# Mutating a minibinder against an archaeal kinase domain

The binder covered a helical face, neighbouring strands and an aromatic patch on its target, the protein kinase domain of the probable bifunctional tRNA threonylcarbamoyladenosine biosynthesis protein from Methanococcus maripaludis. All structures and binding effects were computed, not measured.

Target sequence: IIPEHLIGKGAEADISKGRYLEFESITKERVKKGYRTSELDELIRMRRTVKEARFLAAIKELGIYAPSIFDIDKENKKIAMSYIHGKIAKEKIEEGSIDFCEDLGKIIGKMHVGGIVHNDLTTSNFIVSDNTFVIDFGLGKYSDLVEDKAIDLIVLKKSIMSIHYDKFDRVWNKIVEGYKTYNLAESVLECMKEVEKRARYL

Starting 67-residue minibinder: MPFILDSNSGKGFKVSNEEEVRLVPQPGVKPEDSLEYKLLKKLAEEFPDHKEEIDEMITDLLKFPNQ

Predicted complex (target, then binder):
């Protein structure tokens, strides 16, 4: 893994663009958290690194586009993956593109039908190209629970309310429209209302 | 049998079953046309000491039914 330059710093990881052999690649390195003991921090970062790679592969088996895994460096908590040429959904929405958000809903619905929840959905975690890719599965898990799927959508909804407040209604309505492609949508969307109701009285 | 290349040097290691990550082509892409196939072919070329393990990964990839 030979990263050429840093392109982002997140709360959990540094992301660098570089090359893996002859292939354009992104390297994601999970950084140490000062509030954890060294032993706990090492375990958490390693487990999340491996988990992310597993879910990127699992998502592709469901027919969802995701980066290809090139290498995993467990000791250094790094993943090398294919670079995806495209714009993150956040940027496309900021530019005024809204209709594509229906595809985001369809992708999330397909994921939930396959029993996977992302647990960190934001418009920055979709890369839009000829096809739309999903990234950042460090908090993903398998679940058949309707409430877990509802929470997945609530996380995204809150992110959109915060980041895209001036376009919230249009963006969210398109996502829900796409999600309704799947039979589970009625129960999950109803569960969202119940979960949000409980949160207001905390 | 899928396994992860566990090294910043790109050398392959067989990982435990708990840590296996399968290489999966993008939806709709034949395994032999996939980026995963190109990666594995290049790795076999660059790391001949690991050719047997990489050839197993290629064999497993080509069994994937997605086209």
């Amino acid at each position: 893994i030979i990263p050429e330059h840093l392109i982002g710093k997140g709360a959990e990881a540094d992301i660098s663009k570089g090359r893996y052999l002859e292939f354009e690649s992104i390297t994601k390195e999970r950084v140490k958290k000062g509030y954890r003991t060294s032993e706990l921090d090492e375990l958490i970062r390693m487990r999340r690194t491996v988990k992310e790679a597993r879910f990127l592969a699992a998502i592709k088996e469901l027919g969802i586009y995701a980066p290809s895994i090139f290498d995993i460096d467990k000791e250094n908590k790094k993943i090398a993956m294919s670079y995806i040429h495209g714009k993150i959904a956040k940027e496309k929405i900021e530019e005024g593109s809204i209709d594509f958000c229906e595809d985001l809903g369809k992708i999330i619905g397909k994921m939930h039908v396959g029993g996977i929840v992302h647990n960190d959905l934001t418009t920055s975690n979709f890369i839009v190209s000829d096809n739309t890719f999903v990234i950042d599965f460090g908090l993903g898990k398998y679940s058949d629970l309707v409430e877990d799927k509802a929470i997945d959508l609530i996380v995204l909804k809150k992110s959109i309310m915060s980041i895209h407040y001036d376009k919230f209604d249009r963006v969210w309505n398109k996502i829900v429209e796409g999600y309704k492609t799947y039979n589970l949508a009625e129960s999950v969307l109803e569960c969202m209302k119940e979960v949000e109701k409980r949160a207001r009285y905390l | 049998m899928p396994f992860i290349l566990d090294s910043n040097s790109g050398k392959g290691f067989k990982v435990s079953n708990e840590e296996e990550v399968r290489l999966v082509p993008q939806p709709g892409v034949k395994p032999e046309d996939s980026l995963e196939y190109k990666l594995l072919k290049k790795l076999a070329e660059e790391f001949p000491d690991h050719k047997e393990e990489i050839d197993e990964m290629i064999t497993d990839l080509l069994k994937f039914p997605n086209q």

Each trial mutated the template, meaning the best binder so far.

## Trial 1

The mutations were N to H at position 8, E to D at 18, V to Y at 21 and P to M at 27, all in loops. Binder N8 and E18 only grazed the target, V21 lay against target A53, R54 and I72, and P27 covered target G63, I64 and Y65.

Predicted affinity stayed about level, so the template was kept. Y21 also reached target I69, but M27 retained only target G63 and lost a backbone hydrogen bond. Gains and losses may have cancelled.

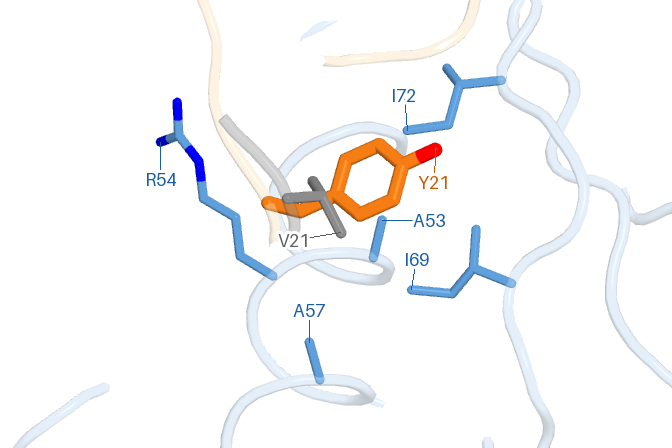
V to Y at position 21 (old side chain gray, new orange), with target A53, R54, I69 and I72 in blue. Here and below, any dashes link polar atoms that lie close in one sampled model; only those that persist from model to model count as bonds in the text.

## Trial 2

This trial paired G to P at position 10, a loop site without lasting contacts, with L to F at 39, where the first helix met target Y20, F23 and F70.

Computation placed the variant slightly above the template, which it replaced. F39 added target L21, while P10 remained free. Either altered packing or a stiffer loop could have helped.

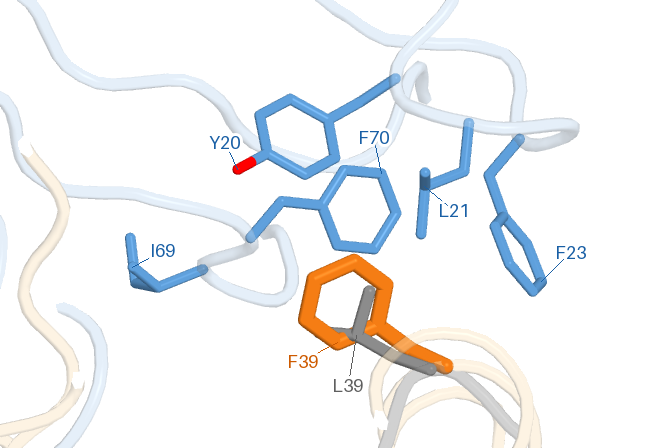
L to F at position 39, with target Y20, L21, F23 and F70.

## Trial 3

E to Q at position 18 and R to N at 22 neutralized two loop residues that formed salt bridges with target K74 and E61, respectively.

The modelled interaction was preserved, and the template stayed. Both bridges disappeared, while binder F3 and L5 reached target Y20. The bridges perhaps mattered little, or the new contacts compensated.

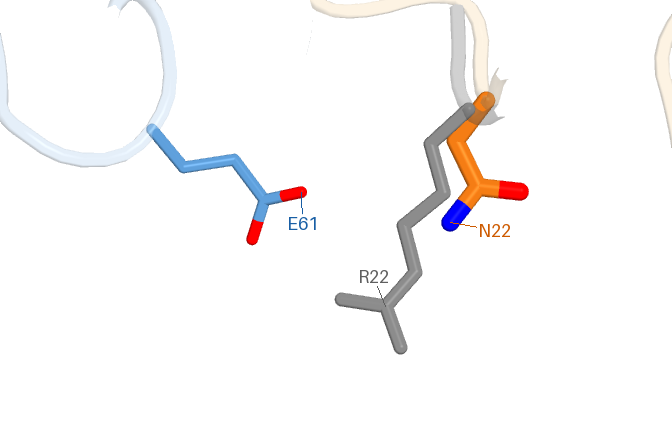
R to N at position 22, with target E61.

## Trial 4

The mutations were E to N at position 19 and Q to N at 26. Binder E19 touched target V50, R54 and K74. Q26 rested on target K60 and Y65 and hydrogen-bonded to the A66 backbone.

Affinity was predicted to roughly match the template's, and neither mutation was kept. N19 traded a salt bridge with target K74 for a hydrogen bond. N26 held the same partners, suggesting that the shorter amide sufficed.

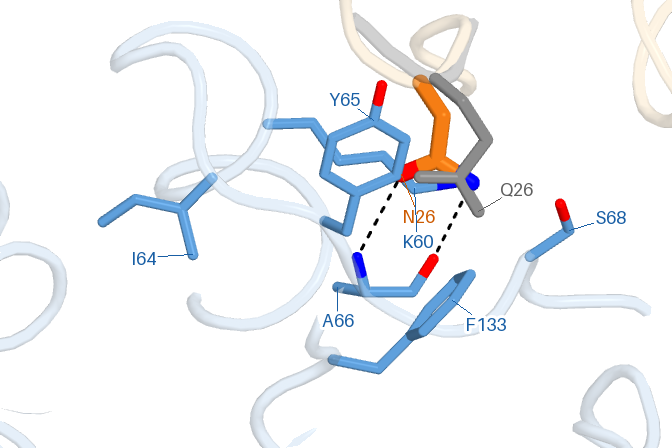
Q to N at position 26, with target K60, Y65 and A66.

## Trial 5

Four loop mutations came together: D to K at position 6, S to L at 7, G to D at 12 and P to I at 65. Binder D6 brushed target D71 and I72, S7 hydrogen-bonded to D71, and the others had no steady partners.

The prediction put this variant level with the template, which remained. K6 formed a salt bridge with target E75, and L7 nestled against residues including target I1 and Y20. The added contacts did not explain the unchanged result.

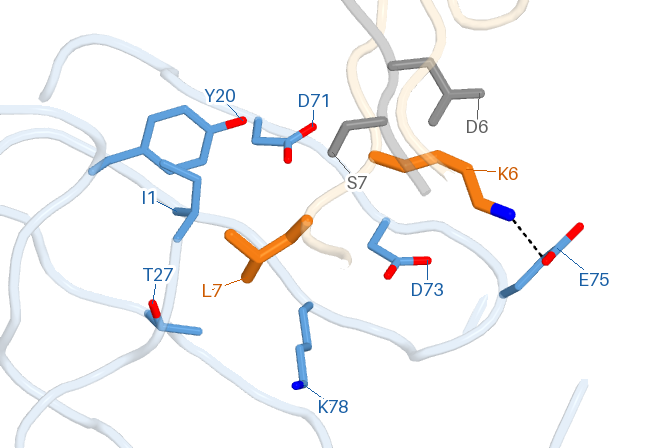
S to L at position 7 and D to K at 6, with the old binder overlaid on the new pose, near target Y20, D71 and E75.

## Trial 6

E to K at position 20 accompanied F to A at 39. Binder E20 skimmed target R54, while F39 contacted target Y20, L21, F23 and F70.

The modelled interaction was strengthened, and this became the template. K20 still only skimmed target R54, and A39 kept target F23 and F70. Binder S7 lost its hydrogen bonds to target D71. Alanine may have seated the helix more comfortably, although its effect was not separated from the charge reversal.

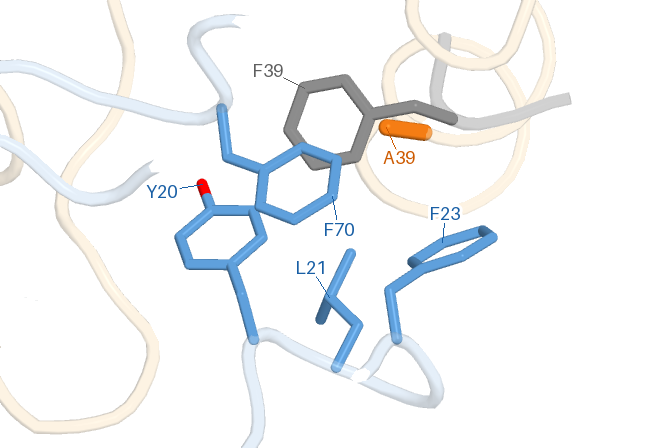
F to A at position 39, with target Y20, L21, F23 and F70.

## Trial 7

This trial combined N to D at position 17, which lacked a stable partner, with Q to N at 26, then touching target Y65 and A66.

Expected affinity remained about the same, leaving the template in place. D17 paired with target R47, and N26 added target K60. Binder K14 also approached the like-charged R47, possibly offsetting those gains.

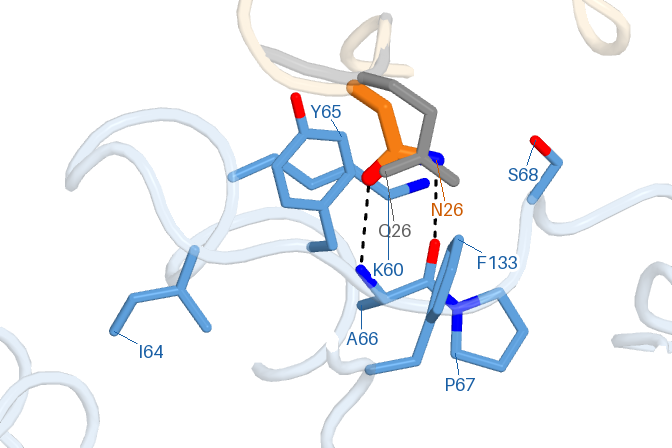
Q to N at position 26, with target K60, Y65 and A66.

## Trial 8

The mutations were P to G at position 10, which made no lasting contact, and E to L at 18, whose backbone hydrogen-bonded to target R54.

Computation ranked the variant alongside the template, and it was not adopted. The binder shifted, with L18 only grazing target residues 69 to 72. Proline at 10 therefore appeared dispensable in this combination.

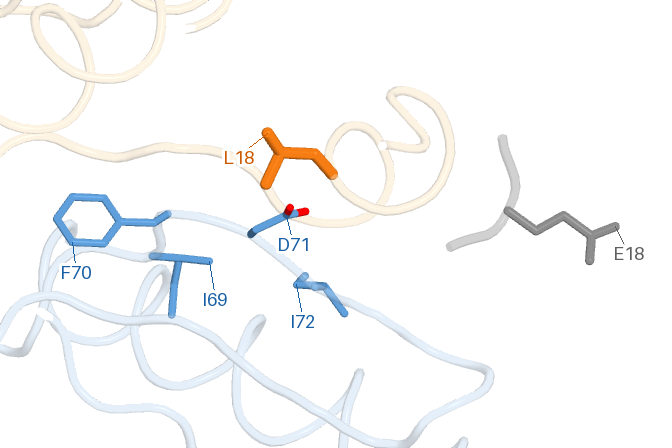
E to L at position 18, with the old binder overlaid on the new pose, near target I69, F70, D71 and I72.

## Trial 9

E to L at position 18 was next paired with A to V at 39. Binder E18 had its backbone bond to target R54, and A39 sat against target F23 and F70.

Predicted binding was maintained, and the template was unchanged. L18 met target I72, and V39 added target Y20. A modestly larger side chain at 39 seemed tolerable.

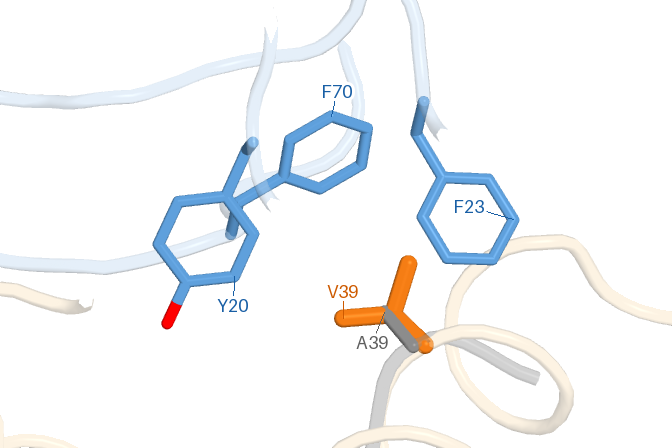
A to V at position 39, with target Y20, F23 and F70.

## Trial 10

The mutations were I to N at position 4 in the first strand, D to R at 6, S to M at 7 and R to M at 22. Binder I4 and R22 lightly touched target D71 and A57, respectively; the others had no steady contacts.

Computed affinity stayed near the template's, so nothing was carried forward. N4 hydrogen-bonded to target D71, and M7 lay against target D73 and E75. Losing binder E19's backbone bond to target R54 may have balanced these additions.

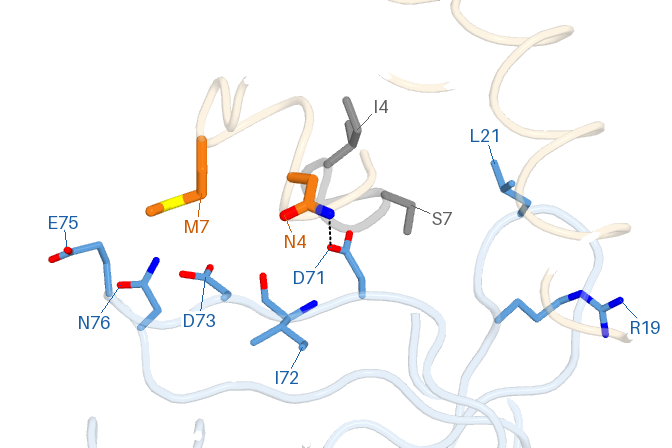
I to N at position 4 and S to M at 7, with target D71, D73 and E75.

## Trial 11

This trial made S to L at position 7, E to I at 19, Q to N at 26 and A to F at 39. Binder S7 was unengaged, E19's backbone bonded to target R54, Q26 met target Y65 and A66, and A39 met target F23 and F70.

The prediction placed the variant below the template, which was retained. The pose moved, I19 exchanged its backbone bond for packing against target V50, I72 and K74, and F39 added target Y20. Bulk at 39 or the lost charge at 19 could have been responsible.

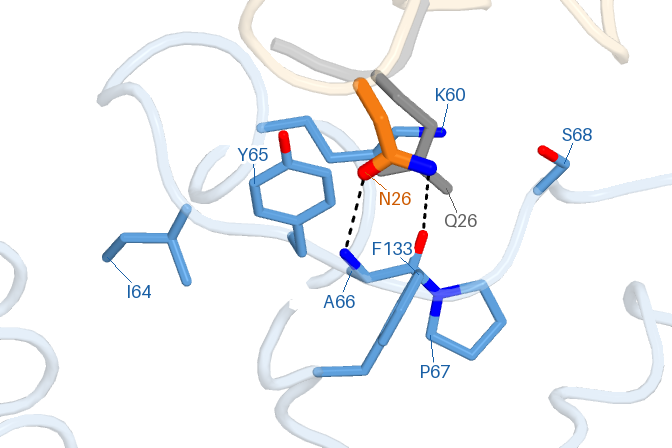
Q to N at position 26, with target K60, Y65 and A66.

## Trial 12

E to Y at position 19 accompanied A to L at 39. The old glutamate's backbone bonded to target R54, and the alanine faced target F23 and F70.

The modelled interaction was slightly weakened, and the template stayed. In a shifted pose, Y19 kept the backbone bond and covered target V50, I72 and K74, while L39 reached target Y20. As in trial 11, enlarging 39 while removing the acid at 19 seemed unfavorable, though neither change was isolated.

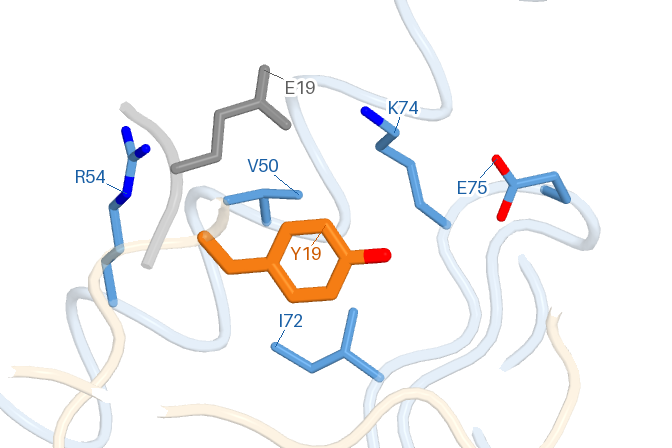
E to Y at position 19, with target V50, R54, I72 and K74.

## Trial 13

The mutations were S to T at position 7, N to D at 17, K to G at 20 and Q to N at 26. Binder S7 and N17 lacked stable partners, K20 brushed target R54, and Q26 contacted target Y65 and A66.

Predicted affinity rose, making this the template. The binder shifted: T7 hydrogen-bonded to target D71 through backbone and side chain, D17 formed a salt bridge with target K74, and N26 added target K60. Binder L5 paired backbones with target I72.

G20 made no steady contact, but its flexibility may have eased the rearrangement. Because D17 and N26 together had been neutral in trial 7, the gain probably required T7, G20 or both.

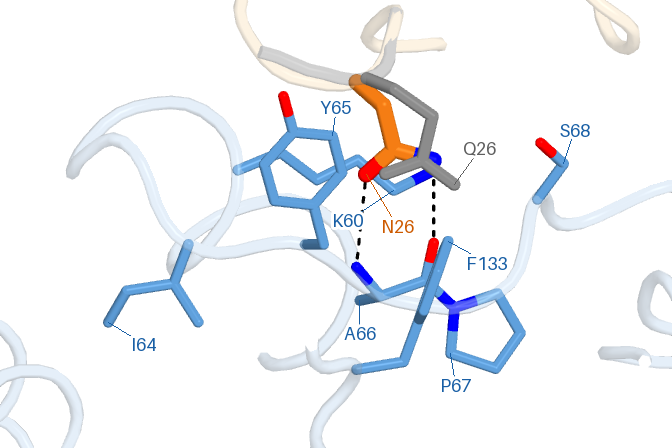
Q to N at position 26, with target K60, Y65 and A66.

## Trial 14

This trial combined P to E at position 25, N to W at 26, K to I at 38 and L to F at 43. Binder P25 grazed target K60, and N26 engaged target K60, Y65 and A66. On the binder's helix, K38 and L43 touched target F23 and L21, respectively.

Computation placed the variant far below the template, and it was discarded. No reliable pose emerged, so its contacts were unknown. Tryptophan may have crowded the amide's site, but any of the four mutations could have contributed.

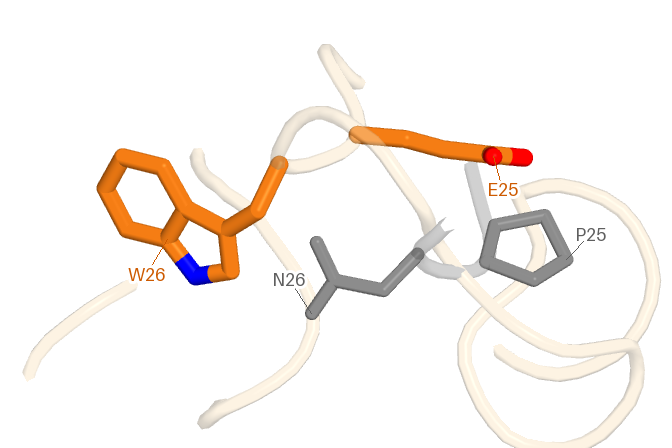
N to W at position 26 and P to E at 25, with the old binder overlaid on the new pose and no target residue near enough to draw.

## What the predictions favored

The best design came from trial 13 and was predicted to bind far better than the start, with a confidently modelled interface. It carried the new residues T7, P10, D17, G20, N26 and A39.

Final sequence: MPFILDTNSPKGFKVSDEEGVRLVPNPGVKPEDSLEYKALKKLAEEFPDHKEEIDEMITDLLKFPNQ

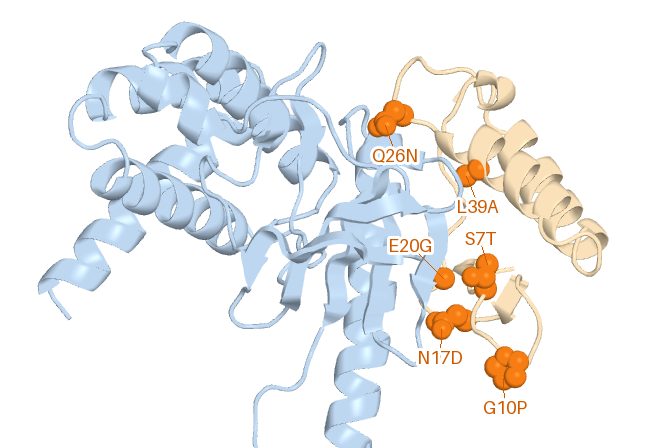
The final complex, with the target pale blue, the binder pale orange and side chains differing from the start as orange spheres.

The favored binder ran its residues 4 to 8 along the target strand around D71 to D73, with a backbone bond at 5 and a hydroxyl at 7. Acidic D17 and E19 faced target K74, R47 and R54. Compact nonpolar V21, V24 and P27 followed the target's helix and adjoining loop, where either amide at binder position 26 reached target A66. Binder L35, A39 and L43 covered the patch around target L21, F23 and F70, flanked by salt bridges from binder E36 and K42 to target K60 and E22.

Since every trial combined mutations, individual preferences remained inferences. Overall, the predictions favored a small side chain at 39, a polar one at 19 and an amide at 26. They disfavored bulky hydrophobic residues at 19 and 39 together, as well as remodelling positions 25, 26, 38 and 43 at once as in trial 14. Extra contacts alone often brought no predicted gain.